Student: The target is an AsnC family transcriptional regulator from Thermoprotei, possibly just one domain of it: MVEAFVFINTDIGAEDEVLEALTKMPEVKEAMIVYGPYDLVVRIATDTTENLRKIVSDKIRRMQKIRSTTTLIIAKSIIK

The starting nanobody is: QVQLQESGGGLVQAGGSLRLSCAASGNTFNIYLMGWYRQAPGKEREFVASILSSGSIYYADSVKGRFTISRDNAKNTVYLQMNSLKPEDTAVYYCAVWQADYSGGLRLFKYWGQGTQVTVSS

Predicted starting complex, target first:
Amino acid sequence: MVEAFVFINTDIGAEDEVLEALTKMPEVKEAMIVYGPYDLVVRIATDTTENLRKIVSDKIRRMQKIRSTTTLIIAKSIIK
Amino acid sequence: QVQLQESGGGLVQAGGSLRLSCAASGNTFNIYLMGWYRQAPGKEREFVASILSSGSIYYADSVKGRFTISRDNAKNTVYLQMNSLKPEDTAVYYCAVWQADYSGGLRLFKYWGQGTQVTVSS
């Protein structure tokens, strides 16, 4: 299982609309509206790095009102 | 942690109806959204329907007009009424819940049910 954080900027005022669309994706485990240089942070999980890149390019980046995404693939994590 | 228990799946002939239920238990504070997904053999899991705590409802295009989602907030239970069933509706149906945490902004976490089999024969 490969996990990543995807950092998203949206059109002004579109954060809730994008958040709602993200909830429809089975690969999304966690979604956040945040303060700071990004509008949303999303944690996604897939079976391979190749599938992760496809989810970002084919599903997330194609959502209306997303202006940019930045993907950080998780190398190690601690889950309490 | 949220525990989800689905029920109501089974075998039905095309044109028939089924009603799925999913009850949430455990830590059910701040449930933001309850929904249904499905996974047919050899296909990826896909969105079917969701209902927000606000009452807003969303459907996948493939099920609009045939499926109805509802919830009972007192019981933390979501329902999916499936009418005019087709063989292509055959899948394992999964309940999901998104729980909100507002302590540092808005953070949503998803929990999955175990799934219930729906089989629609021609």

Tutor: Every structure and effect here is derived from computer predictions, not from measurement.

Student: Numbering the binder sequentially, should S to R at position 56 bind worse than the starting design?

Tutor: No, it is predicted to bind better and becomes the current lead. In CDR2, S56 has no stable contact, whereas the long, positive arginine forms a salt bridge with E20 on a target helix, which probably explains the gain.

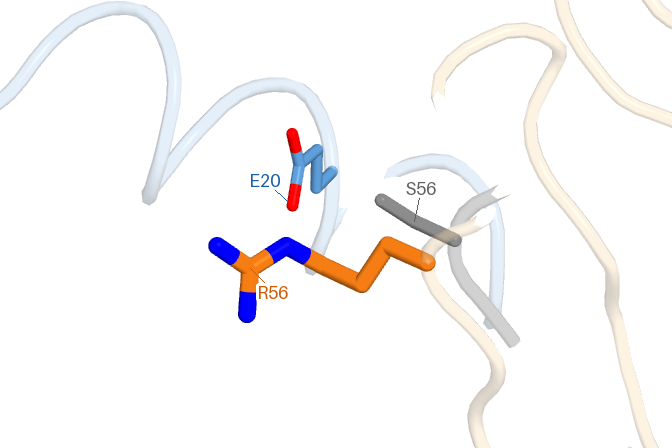
S to R at position 56 beside target E20, with the old side chain gray, the new one orange and the target blue. In every panel, a dashed line is a polar contact in that particular model; the text counts only contacts that most of the models share.

Student: Is binding enhanced by Y to W at position 32?

Tutor: No, predicted binding is greatly diminished. In CDR1, Y32 only grazes target L19 and E20. Tryptophan rests against E20 and T23, but binder L106 loses contact with target L19, so the larger ring may disturb its neighbours.

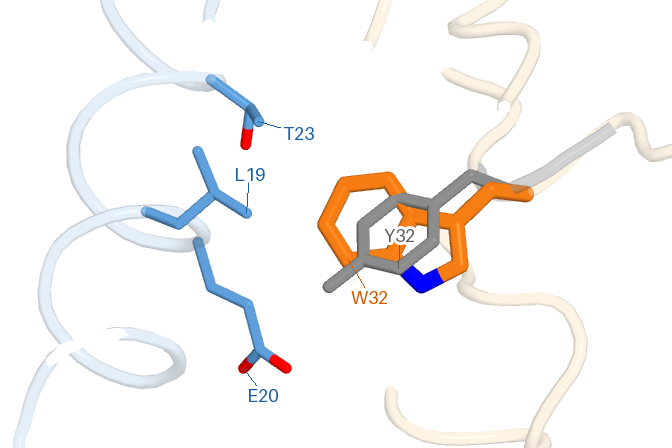
Y to W at position 32, with target L19, E20 and T23.

Student: True or false: W to L at position 98 would boost affinity.

Tutor: False; predicted affinity falls sharply. In CDR3, W98 hydrogen-bonds to the target's T23 backbone and lies against T23, V28, K29 and E30. With leucine, no reliable binding arrangement emerges, plausibly because it lacks the broad ring and its hydrogen-bond donor.

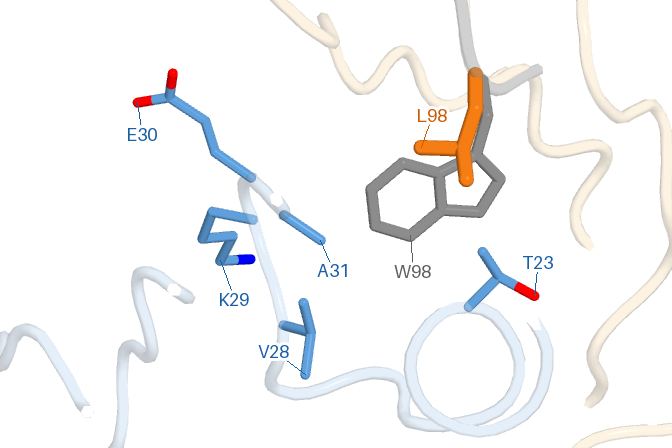
W to L at position 98, overlaid on the earlier pose, with target T23 and V28 through A31.

Student: Should L to G at position 33 with R to L at position 107 bind worse than the current lead?

Tutor: Yes, far worse in the prediction. Glycine gives up the CDR1 leucine's contact with target T23, though binder Y32 gains one there. In CDR3, L107 still touches target M32 but loses arginine's packing and salt bridge with E30. Either edit could be responsible.

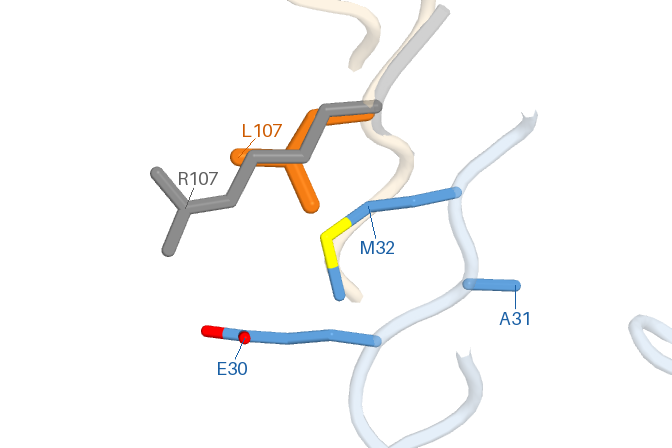
R to L at position 107, with target E30, A31 and M32.

Student: Is binding enhanced by D to S at position 101 with R to L at position 107?

Tutor: No, it is predicted to be much weaker, and the model cannot place the binder with confidence. D101 in CDR3 has no lasting target contact. Both mutants with L107 fare badly, which casts suspicion on losing the bridge to target E30 without isolating it.

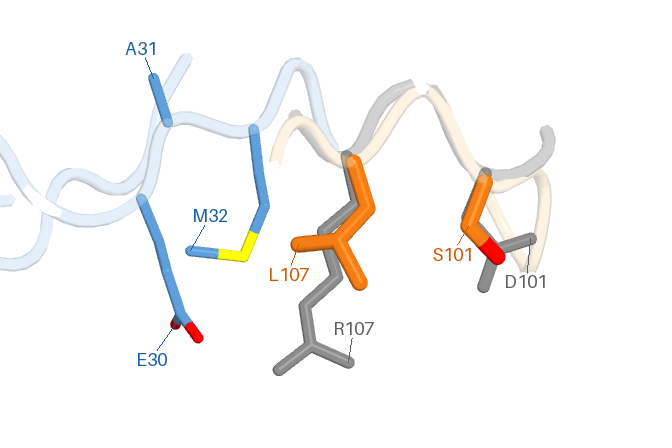
R to L at position 107 and D to S at position 101, with target E30, A31 and M32.

Student: True or false: Y to V at position 32 with F to G at position 109 would boost affinity.

Tutor: False; computed affinity drops steeply, and the pose becomes uncertain. Binder F109 lies against target E30, while Y32 has only glancing contacts. Glycine removes a ring and may loosen CDR3, but valine could also contribute.

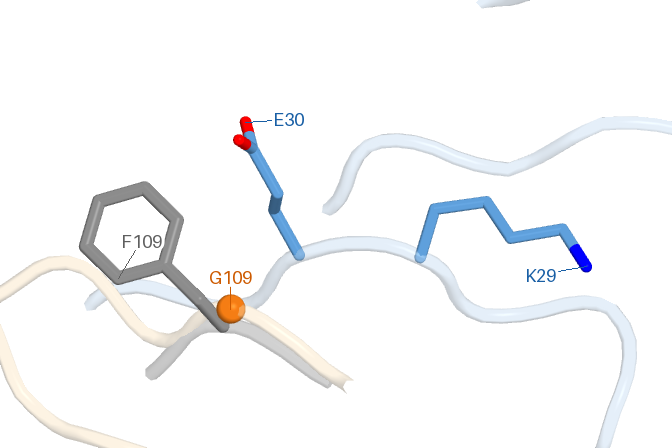
F to G at position 109, with target K29 and E30.

Student: Should L to F at position 33 with L to R at position 108 bind worse?

Tutor: Yes, much worse by prediction, with no dependable pose. Binder L33 touches target T23; L108 in CDR3 touches target L19 and pairs backbones with A31. Phenylalanine may crowd the first site, or arginine's charge may suit the nonpolar second one poorly.

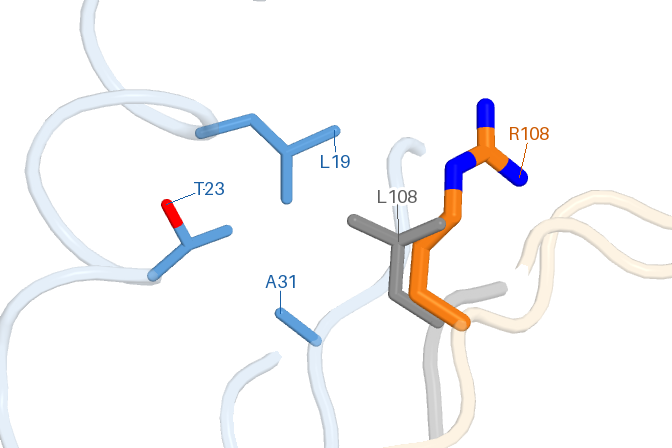
L to R at position 108, with target L19, T23 and A31.

Student: Is binding enhanced by R to I at position 56 with L to F at position 106?

Tutor: No, predicted binding is diminished. Binder residue 56 loses its salt bridge to target E20, and binder Y58 its hydrogen bond there. In CDR3, F106 keeps leucine's contacts with target L19 and I33 but loses the backbone bond to I33. New contacts, binder Y37 with target K24 and binder E44 with target K59, apparently cannot compensate.

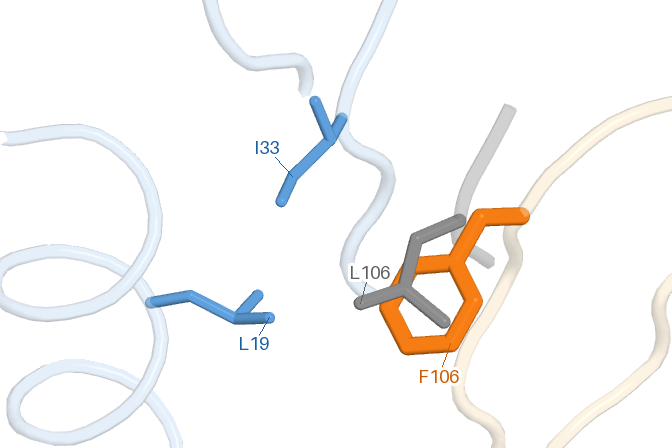
L to F at position 106, with target L19 and I33.

Student: True or false: L to A at position 33 with L to V at position 106 would boost affinity.

Tutor: True, predicted affinity goes up, and this mutant becomes the current lead. Binder residue 33 loses contact with target T23, while Y32 gains it. V106 keeps the backbone bond to target I33 but sheds the packing against L19 and I33. Smaller side chains may ease the fit, though the contacts alone don't explain the gain.

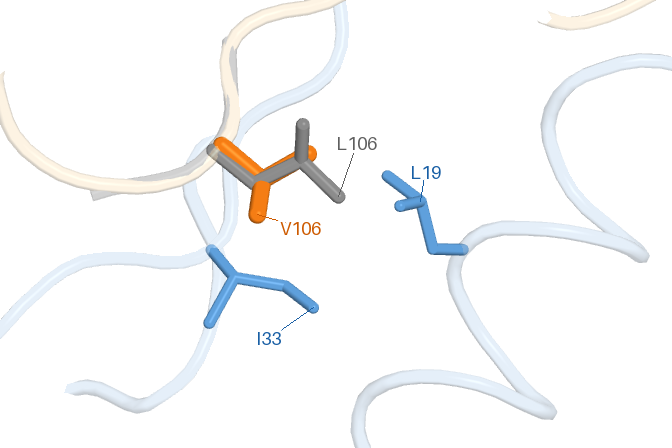
L to V at position 106, with target L19 and I33.

Student: Should L to K at position 108 with F to Y at position 109 bind worse?

Tutor: Yes, it is expected to bind far worse, and no convincing pose emerges. Lysine replaces the leucine touching target L19 with a charge, while tyrosine adds a hydroxyl to the ring against target E30. The charge seems the likelier problem, but that is an inference.

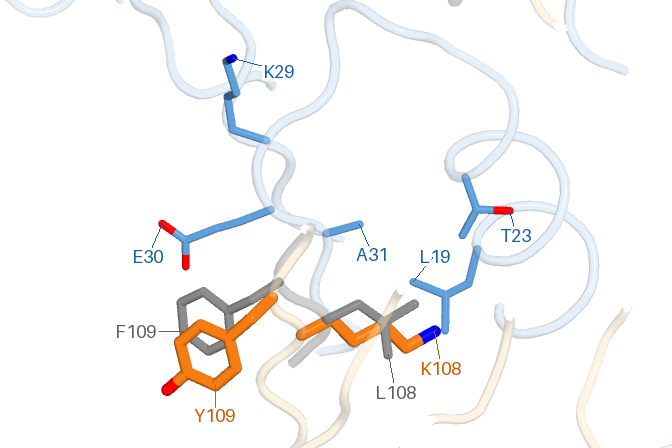
L to K at position 108 and F to Y at position 109, overlaid on the earlier pose, with target L19, T23 and K29 through A31.

Student: Is binding enhanced by Y to F at position 58 with G to D at position 105?

Tutor: No, modelled binding weakens. In CDR2, F58 still rests on target K24 but lacks the hydroxyl that bonds to E20. In CDR3, G105 skims target I33 and Y35, whereas aspartate meets nonpolar V34. Either change could be costly.

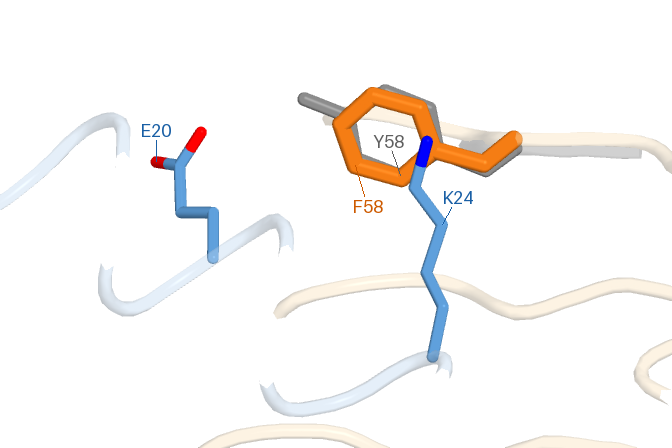
Y to F at position 58, with target E20 and K24.

Student: True or false: V to L at position 106 with K to I at position 110 would boost affinity.

Tutor: False; predicted affinity goes down. Binder L106 regains packing against target L19 and I33. In CDR3, I110 touches target K29 and keeps its backbone bond there, but loses lysine's hydrogen bonds to the backbone of M25, P26 and V28. That target loop probably favors an amine.

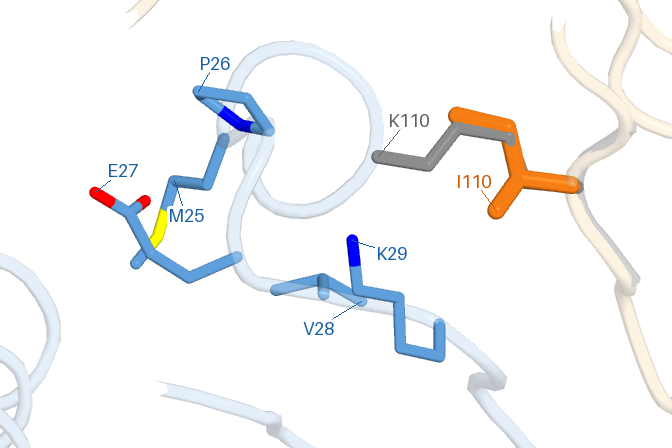
K to I at position 110, with target M25 through K29.

Student: Should L to F at position 52 with V to L at position 106 bind worse?

Tutor: No, the prediction is about the same, and the current lead stays. In CDR2, F52 touches target E20 as leucine does. Binder L106 again meets target L19 and I33, while binder Y32 loses target T23. This points toward I110 as the previous mutant's problem, unless F52 masks a cost of L106.

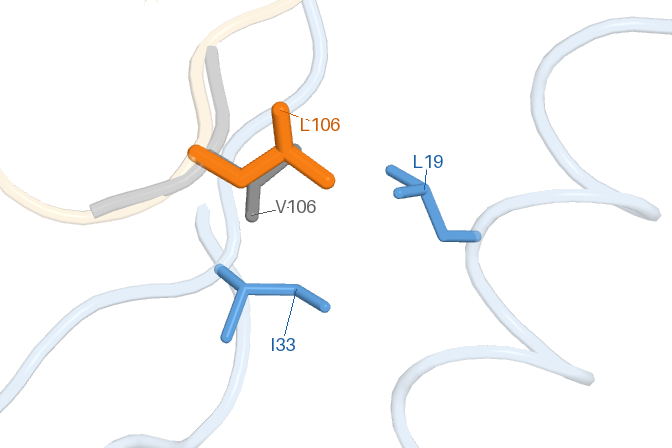
V to L at position 106, with target L19 and I33.

Student: Is binding enhanced by R to P at position 107?

Tutor: No, it is greatly diminished in the model, with no trustworthy pose. Proline cannot reproduce arginine's salt bridge to target E30, and its rigid ring may distort the CDR3 stretch that pairs with the target's strand.

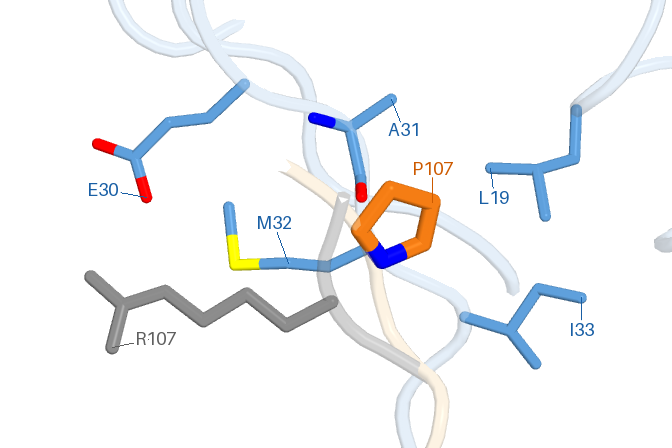
R to P at position 107, overlaid on the earlier pose, with target L19 and E30 through I33.

Student: True or false: L to K at position 52 would boost affinity.

Tutor: False; predicted affinity falls a long way. Lysine keeps the contact with target E20 and adds a salt bridge, but binder R56 loses its own, and binder Y32 leaves target T23. The positive side chains seem to compete for one partner.

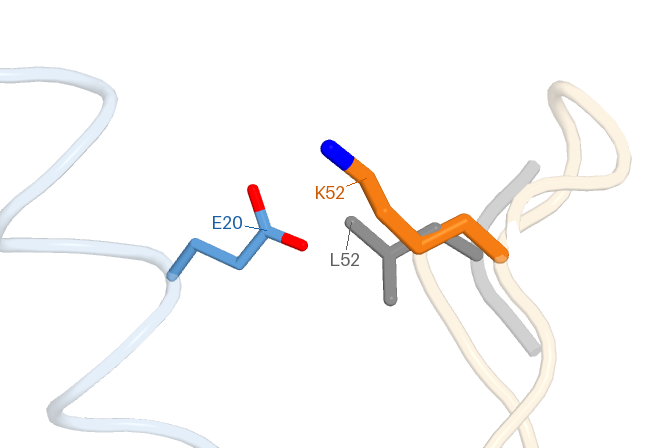
L to K at position 52, with target E20.

Student: Should Y to L at position 32 with L to A at position 108 bind worse?

Tutor: Yes, far worse by prediction, and the binder's placement is unresolved. The edits remove the ring against target T23 and shorten the side chain reaching target L19. Both plausibly cost packing, but their shares are unknown.

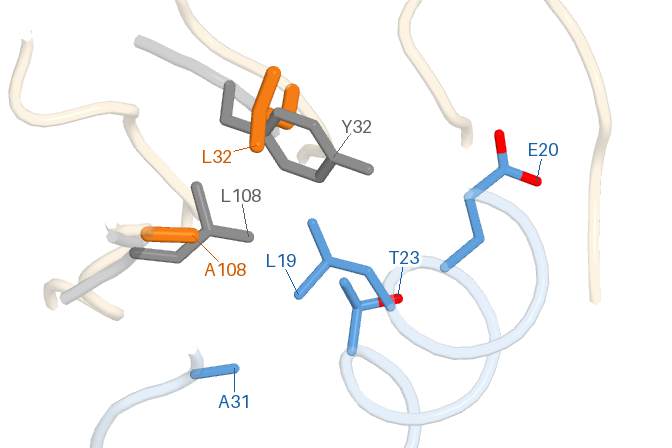
L to A at position 108 and Y to L at position 32, with target L19, E20, T23 and A31.

Student: Is binding enhanced by F to D at position 29 with L to V at position 52?

Tutor: Yes, predicted binding is enhanced, making this the current lead. Binder residue 29, in CDR1, has no stable target contact before or after, and V52 touches target E20 as leucine does. These contacts don't reveal which edit helps, or why.

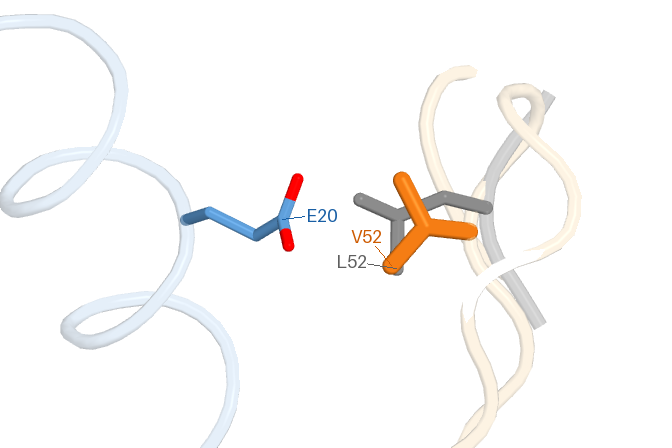
L to V at position 52, with target E20.

Student: Which design is best overall?

Tutor: This one, carrying D29, A33, V52, R56 and V106. It has a confidently modelled interface and is predicted to bind far better than the start: QVQLQESGGGLVQAGGSLRLSCAASGNTDNIYAMGWYRQAPGKEREFVASIVSSGRIYYADSVKGRFTISRDNAKNTVYLQMNSLKPEDTAVYYCAVWQADYSGGVRLFKYWGQGTQVTVSS

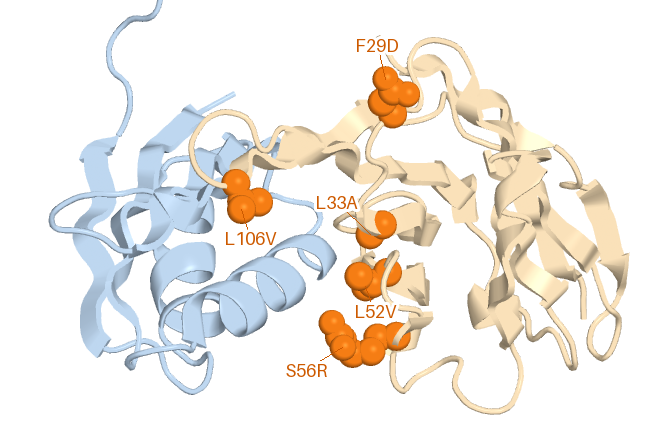
The final complex, with the target pale blue, the binder pale orange and side chains that differ from the start as orange spheres.

Student: What does this target want from a binder?

Tutor: Along the target's strand, the predictions favor a CDR3 that pairs backbones with K29, A31 and I33. They favor the binder's broad W98 against target T23 and V28 through E30, positive R107 at E30, and probably nonpolar L108 at L19, aromatic F109 at E30 and K110's amine at the loop backbone.

At the target's helix, they favor binder R56 bridging to E20, with Y32 and Y58 hydrogen-bonding to it, and small nonpolar residues at binder positions 33, 52 and 106, though those edits came in pairs. Binder framework residues Y37, R45, F47 and W112, never varied here, cover target T23, K24 and P26.

The predictions argue against tryptophan at binder position 32, lysine at 52, leucine at 98, proline at 107 and, less certainly, charged or tiny residues at 108. An added contact may not pay when it displaces an existing one.